The surface this antibody Fv covered on the Hpt domain-containing protein from an unclassified Paracoccus was mostly helical, with exposed hydrophobic side chains lying among glutamates and arginines.

Target sequence: MLDWGRIHELREEVGEDEFSLILDLFLDEVEGVVMRLAGREPARLASDLHFLVGCARNLGFRSFDRICVRSERLACNDRADEIRLDELIACYASSKRALFQGLQADQLGEGRWRA

Starting Fv: VH: QVQLQQSGAELVKPGASVKLSCKASGYNFLFYPLYWVKQRPGQGLEWIGEINPLTGKTNFNEKFKSKATLTVDKSSSTAYMQLSSLTSEDSAVYYCTRDAPNEYWGQGTLVTVSA VL: DIQMTQSPASLSVSVGETVTITCRASENIGKRLAWYQQKQGKSPQLLVYAASNLEDGVPSRFSGSGSGTQYSLKINSLQSEDFGSYYCQHFSDDSRTFGGGTKLEIK

Co-folded model of the target and the binder:
């Protein structure tokens, strides 16, 4: 579901002191895009999904990356009606929950990222 | 409104360097990659590279890897491109753009390299 | 890198005519293709993304089509404001290749 190697790399790239704030702001931006997908014109859906692929890779959301890539491909090939937005939203929500659970466990010194 | 405001025209000598700026407004600068495009007079468009403002990570067209350096100033929402070892082939209009495909474009900066 | 071959390089046409501009990719690009219009002295403007989706405000006389390696932009009933240069572009995570452009001139 998550790439913890990438998540720790992101933390280093943005800085320890800024990571929590930047993460919250970034997730707020991503959620704004995710929540508008259901109302999006098919003509614009591909660009939103392309943005979400980039976000998923920045965050290390491996499962979300895969579902966004599949959905973008469908949107680009006039198959937008086959996109499972419910699965996409659920995948994002699960990824976010796993991220914060893992960050909390790391803060407590448990270190169970891949387990 | 998304706006990309580029710096003014540059007249420079061969062998020198120049630093171009692109100030972004109307959106969350850190979360959208910025792209740079070259257009020589009377010629087509060439992609130079992109920068992730959040991480500073760059990706380049191989042709431009040794020519261009991309940076950002997060606090001023400004992207920079430095062009080094200038020759007459570097005389062009340079654009900054956002999104893939490129929906938002700066107005361009003319660079003239003249002995 | 993926190469984009655009044709014709220039075209002289009259208002009211129908124009077709083509773009060939060196490999299958999965409709990850955009079309831009650039008027003299201005920045390019996005017309079409994902091969066939018109940008907001683009007149319905414009249409994009194609798949795989072959793509086209069609302008029905050309208007005087349509003269300028047109570019195709392939886009991906690590590649942004433009076609060579088509200059559309008044006859």
């Amino acid at each position: 579901m998550l790439d913890w190697g990438r998540i720790h790399e992101l933390r280093e790239e943005v800085g320890e002191d800024e990571f929590s704030l930047i993460l919250d702001l970034f997730l707020d931006e991503v959620e704004g895009v995710v929540m508008r997908l259901a109302g999006r014109e098919p003509a614009r859906l591909a660009s939103d999904l392309h943005f979400l692929v980039g976000c998923a890779r920045n965050l290390g959301f491996r499962s979300f990356d895969r579902i966004c890539v599949r959905s973008e491909r469908l949107a680009c090939n006039d198959r937008a009606d086959e996109i499972r937005l419910d699965e996409l939203i659920a995948c994002y929500a699960s990824s976010k929950r796993a991220l914060f659970q893992g960050l909390q466990a790391d803060q407590l010194g448990e270190g169970r990222w891949r387990a | 409104q998304v706006q990309l405001q580029q710096s003014g025209a540059e007249l420079v000598k061969p062998g020198a360097s120049v630093k171009l700026s692109c100030k972004a407004s109307g959106y969350n600068f850190l979360f959208y990659p910025l792209y740079w495009v070259k257009q020589r007079p009377g010629q087509g468009l060439e992609w130079i590279g992109e920068i992730n403002p959040l991480t500073g990570k760059t990706n380049f067209n191989e042709k431009f890897k040794s020519k261009a350096t991309l940076t950002v100033d997060k606090s001023s929402s400004t992207a920079y491109m430095q062009l080094s070892s200038l020759t007459s082939e570097d005389s062009a209009v340079y654009y900054c753009t956002r999104d893939a495909p490129n929906e938002y474009w700066g107005q361009g900066t003319l660079v003239t390299v003249s002995a | 890198d993926i190469q984009m071959t655009q044709s014709p390089a220039s075209l002289s046409v009259s208002v009211g005519e129908t124009v077709t501009i083509t773009c060939r990719a060196s490999e299958n690009i999965g409709k990850r293709l955009a079309w831009y219009q650039q008027k003299q002295g201005k920045s390019p403007q996005l017309l079409v993304y994902a091969a066939s989706n018109l940008e907001d405000g683009v007149p319905s006389r414009f249409s994009g089509s194609g798949s795989g390696t072959q793509y086209s932009l069609k302008i029905n009933s050309l208007q005087s404001e349509d003269f300028g240069s047109y570019y195709c572009q392939h886009f991906s995570d690590d590649s942004r290749t433009f076609g060579g452009g088509t200059k559309l001139e008044i006859k």

All structures and effects on binding described here came from calculation, and none was measured in the lab. Binder residues carry a VH or VL prefix and are numbered sequentially along each chain, while unprefixed residues belong to the target.

At the start, VH F31 lay against L25, F26 and E29, beside a hydrogen bond from VH Y32 to E29. The light chain contributed salt bridges to R44, R57, E72 and D78. Each round was built on, and compared with, the best design up to that point, the current lead.

Round 1 tried VH A100→N, and predicted binding stayed about the same. The alanine had rested against H50, whereas the asparagine hydrogen-bonded to it. Burying an amide costs it some contact with water, which may have offset the new bond. The starting design remained the current lead.

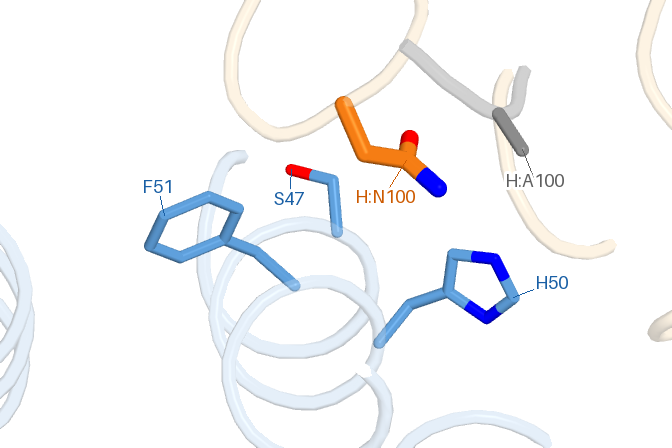
VH A100→N near S47, H50 and F51, with the old side chain in gray, the new one in orange and target residues in blue. In every panel, a dashed line is a polar contact in that particular model; some don't hold up in repeat predictions, and the text doesn't count them.

Round 2, VH Y32→W + VL Y49→F, gave a far poorer predicted binder. VH Y32 had contacted F51 as well as E29, and VL Y49 had hydrogen-bonded to the backbone of A43 and R44. Both substitutions removed a hydroxyl, and tryptophan added bulk. The variant could not be placed reliably on the target, so its contacts were unknown, and neither change could be singled out.

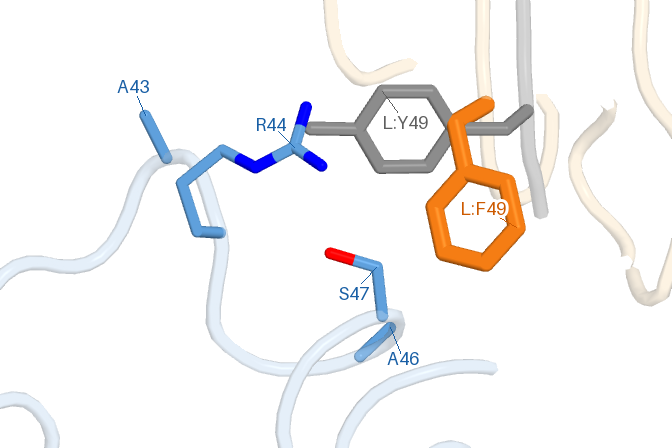
VL Y49→F beside A43, R44, A46 and S47.

In round 3, VH A100→G + VH N102→D was predicted to bind more tightly and became the current lead. VH N102 had lacked a steady partner, but the aspartate formed a salt bridge with R44. The glycine gave up the H50 contact and only grazed F51. Nearby, VH P101 gained a backbone hydrogen bond to S47 and contact with F51, while VL F91 settled against H50. Charge pairing and a reseated loop were both plausible contributors.

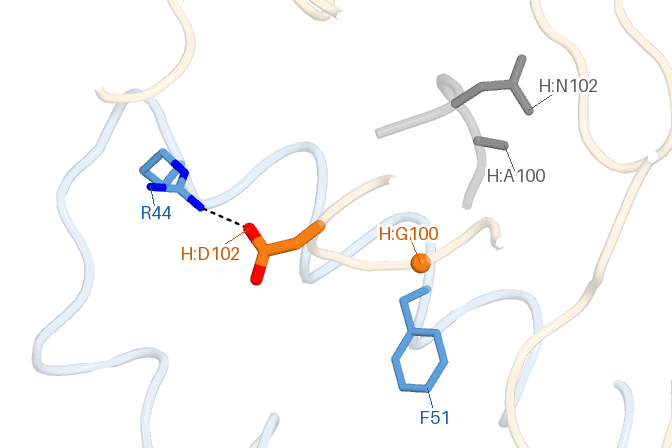
VH A100→G + VH N102→D with R44 and F51.

Round 4 combined VH P101→L + VL N53→L, with little change in expected affinity, and neither was kept. VL L53 extended the existing A43 contact to P42. However, VH L101 only brushed R44 and S47, without the proline's hydrogen bond or F51 contact, and the salt bridge from VL R32 to E72 disappeared. Gains and losses may have cancelled.

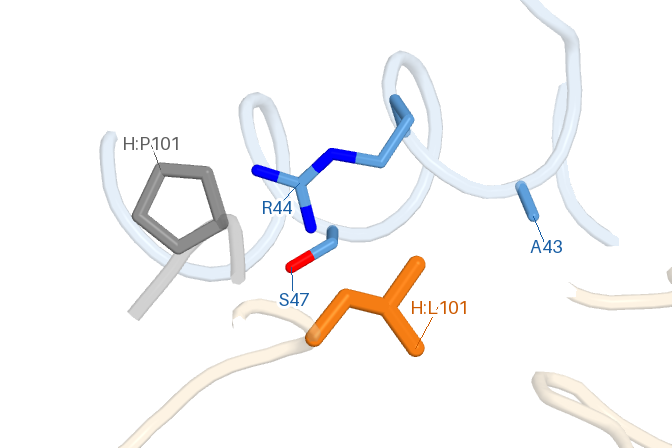
VH P101→L near A43, R44 and S47.

Round 5, VL K31→R, produced a better predicted binder and was carried forward. Like the lysine, the arginine lay against C76 and N77 and paired with D78, but it also hydrogen-bonded to the backbone of C76. Its broad guanidinium group probably helped by serving a carboxylate and a backbone carbonyl at once.

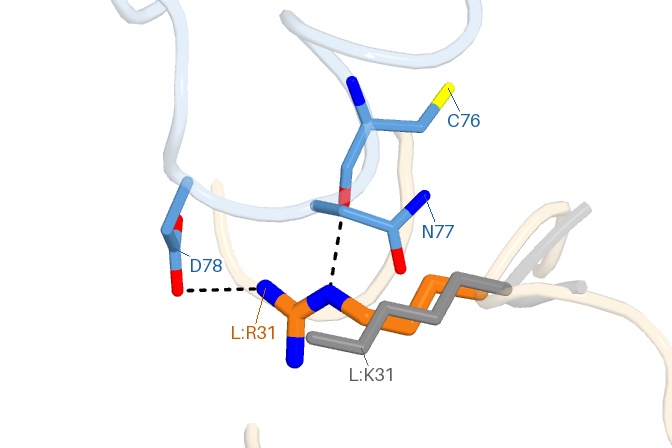
VL K31→R alongside C76, N77 and D78.

VH G100→L, in round 6, was expected to enhance affinity and joined the current lead. Where glycine had hardly reached F51, leucine nestled against S47, H50 and F51. This suggested that there had been unfilled space beside the target's aromatic rings, which a branched nonpolar side chain could occupy.

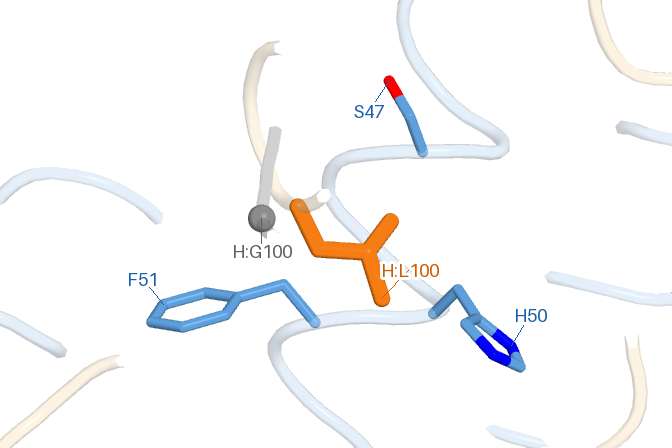
VH G100→L with S47, H50 and F51.

Round 7 introduced VH F31→K + VL R31→A, and the variant was predicted to bind much more weakly. No trustworthy complex emerged, leaving only the old contacts as evidence. Lysine put a charge where a ring had covered L25 and F26, and alanine removed the side chain that had engaged C76, N77 and D78. Either could have been costly, and both were discarded.

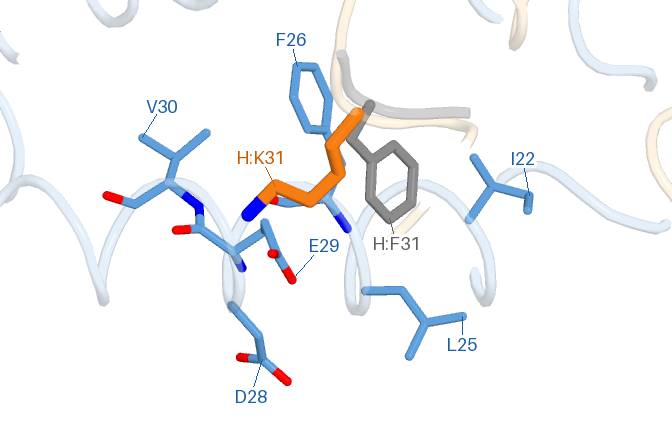
VH F31→K overlaid on the earlier pose, near I22, L25, F26 and E29.

Round 8, VH D102→Y + VL E55→D, was expected to reduce affinity sharply. In the current lead, VH D102 formed salt bridges with R36, R40 and R44, and VL E55 also paired with R44. Tyrosine replaced a charge with a bulky ring, while aspartate shortened the other acid's reach. Poorer pairing with this arginine cluster was a likely cause, although the variant's placement was too uncertain to show it.

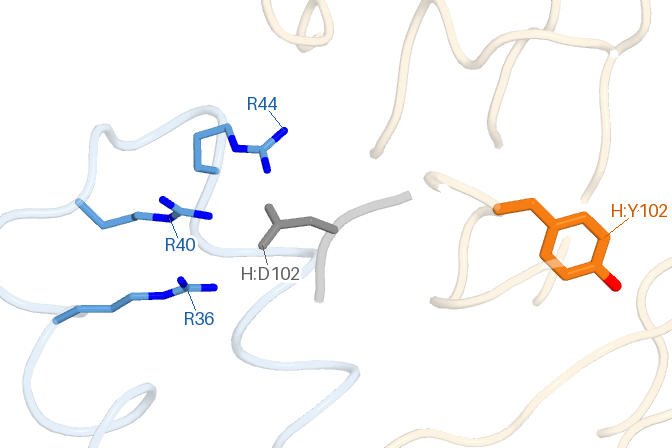
VH D102→Y overlaid on the earlier pose, with R36, R40 and R44.

With VH T55→S in round 9, predicted affinity was essentially unchanged, and the threonine stayed. It had leaned on E13, whereas serine, a methyl group smaller, only skimmed R6 and E13. A new hydrogen bond from VH K74 to the backbone of E13 may have made up the difference.

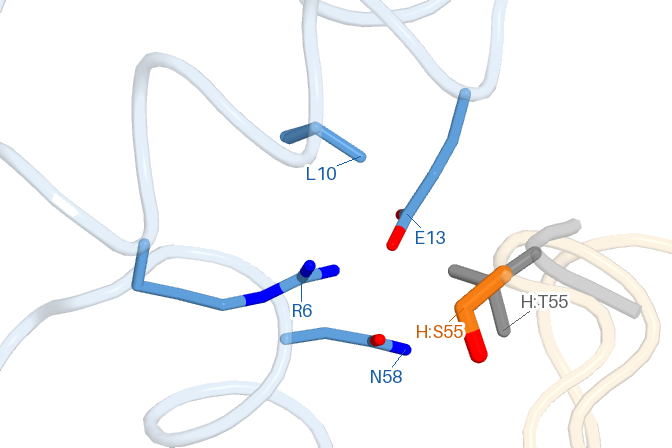
VH T55→S among R6, L10, E13 and N58.

Round 10 tested VL R96→S, a much poorer predicted binder. The arginine had made only glancing contact with H50, and serine made no steady contact. The larger changes lay in the other chain, where VH L100 came away from S47 and H50, and VH P101 from F51. The bulk of VL R96 may therefore have helped hold CDR-H3 against the target.

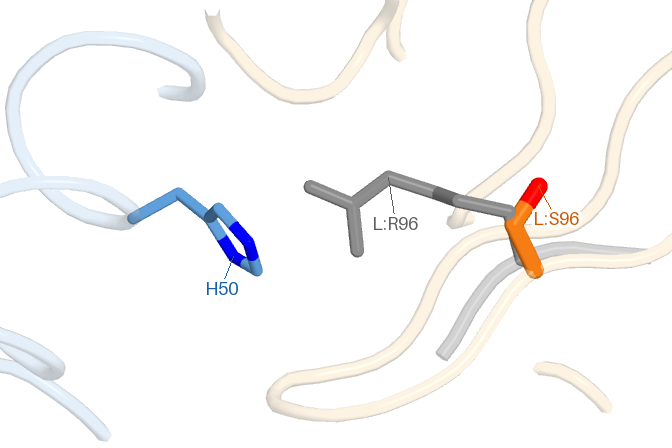
VL R96→S shown with H50.

In round 11, VL F91→V was predicted to bind far more weakly. The phenylalanine had only lightly touched H50 and E72 in the current lead, and valine had no lasting partner. Meanwhile VL Y49 shifted from A46 and S47 onto R44. The ring seemed to shape the surrounding binding surface, since its direct contacts were too slight to explain the loss.

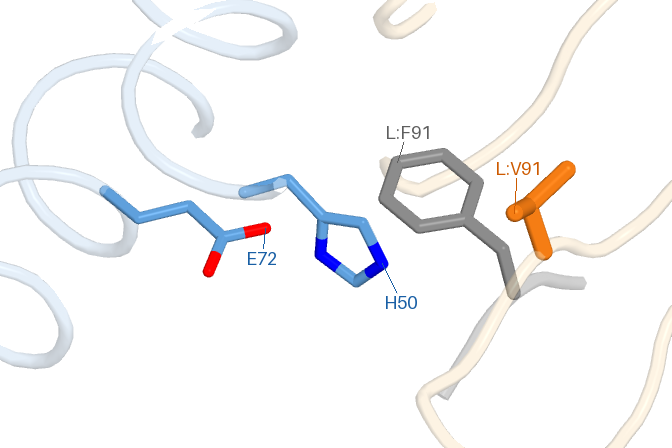
VL F91→V near H50 and E72.

Round 12 paired VL G30→D + VL D93→Y, giving a better predicted binder that became the current lead. The glycine had scarcely met C76 and N77, but VL D30 formed a salt bridge with R73 and a hydrogen bond to N77. VL Y93 gave up the old salt bridge to R57, lay against H50, V53 and E72, and hydrogen-bonded to E72. Tyrosine suits such a mixed surface, offering both a ring and a polar tip, but the benefit could not be divided between the substitutions.

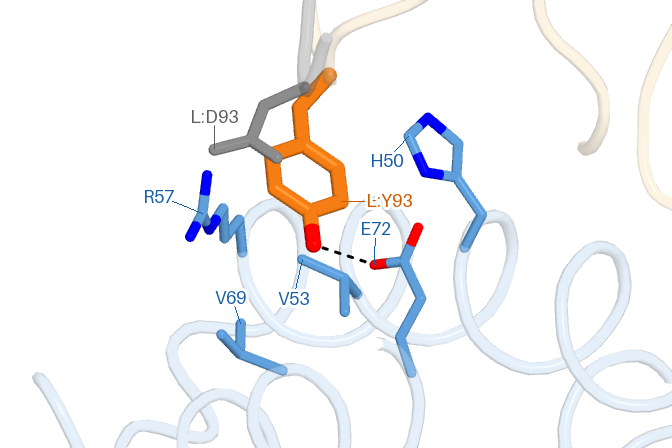
VL D93→Y among H50, V53, R57, V69 and E72.

Round 13, VH F31→H, was expected to reduce affinity greatly. No dependable bound arrangement was found. Histidine is smaller and more polar than phenylalanine, so it was probably a poor cover for L25 and F26. Unlike round 7, this one isolated the position.

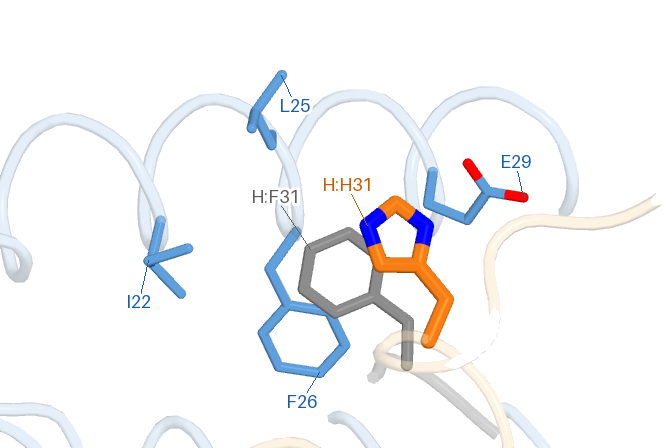
VH F31→H overlaid on the earlier pose, beside I22, L25, F26 and E29.

Round 14 tried VH F31→Y, and this too was a far poorer predicted binder. Its contacts could not be assigned with confidence. The only addition was a hydroxyl, which may have lacked room or a hydrogen-bonding partner where the phenylalanine had met L25, F26 and E29.

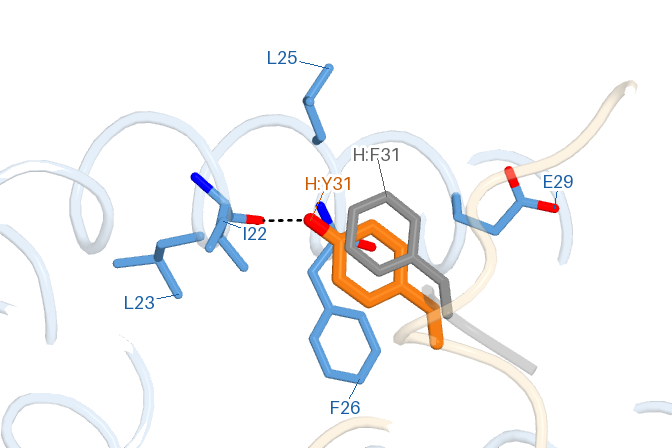
VH F31→Y with I22, L23, L25, F26 and E29.

VH D102→E, in round 15, left predicted binding about level and was not adopted. Glutamate kept the salt bridges to R36 and R40, lost the one to R44 and approached the similarly charged D48. The arginine cluster apparently tolerated either length of acid.

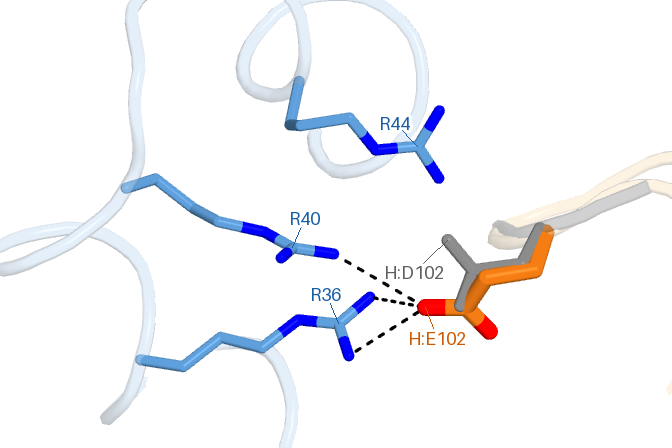
VH D102→E beside R36, R40 and R44.

In round 16, VH P101→V + VL R31→N was predicted to bind more weakly. Valine touched S47 but lacked the proline's backbone hydrogen bond and F51 contact. Its neighbours suffered too, with VH L100 leaving S47 and F51, and VH D102 leaving R36. VL N31 hydrogen-bonded to N77 and the C76 backbone but had no charge to pair with D78. A looser CDR-H3, the missing salt bridge or both could have been responsible.

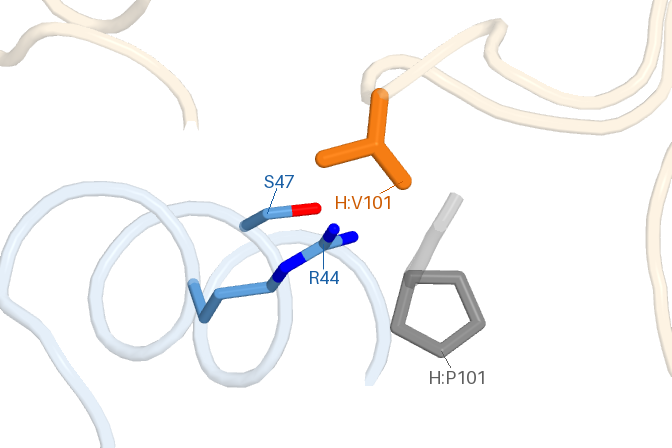
VH P101→V near R44 and S47.

Round 17, VL R96→Y, made no appreciable difference to expected affinity, so the arginine stayed. Tyrosine lost the faint H50 contact, as serine had, yet the CDR-H3 contacts survived. Together with round 10, this suggested that size mattered more than charge here.

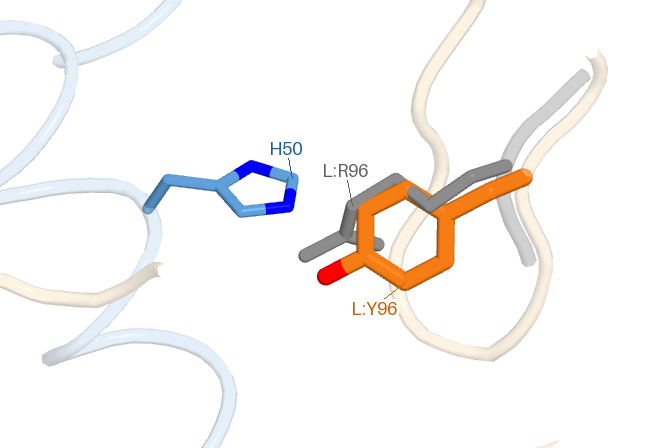
VL R96→Y shown with H50.

The best design overall came from round 12 and was a far better predicted binder than the start, with a confidently modelled interface. It carried VH A100→L + VH N102→D + VL G30→D + VL K31→R + VL D93→Y.

Final Fv: VH: QVQLQQSGAELVKPGASVKLSCKASGYNFLFYPLYWVKQRPGQGLEWIGEINPLTGKTNFNEKFKSKATLTVDKSSSTAYMQLSSLTSEDSAVYYCTRDLPDEYWGQGTLVTVSA VL: DIQMTQSPASLSVSVGETVTITCRASENIDRRLAWYQQKQGKSPQLLVYAASNLEDGVPSRFSGSGSGTQYSLKINSLQSEDFGSYYCQHFSYDSRTFGGGTKLEIK

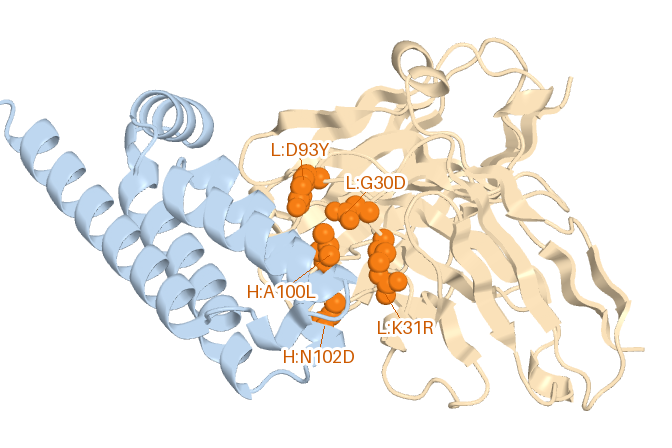
The whole final complex, with the target in pale blue, the binder in pale orange and side chains that differ from the start as orange spheres.

Against this target, the predictions favored nonpolar contact flanked by matched charges. That meant phenylalanine at VH 31 over L25 and F26, and leucine at VH 100 against S47, H50 and F51, with VH P101 alongside. Around these, they favored an acid at VH 102 facing the R36, R40 and R44 cluster, and arginine at VL 31 for C76 and D78. Aspartate at VL 30 near R73 and tyrosine at VL 93 over H50, V53 and E72 were favored as a pair.

The clearest things to avoid were more polar side chains at VH 31, even tyrosine, and small ones at VL 91 or VL 96, which appeared to support the interface while making little contact themselves. VH Y32, VL Y49 and VL E55 also looked safest left alone, although each was changed only together with another residue.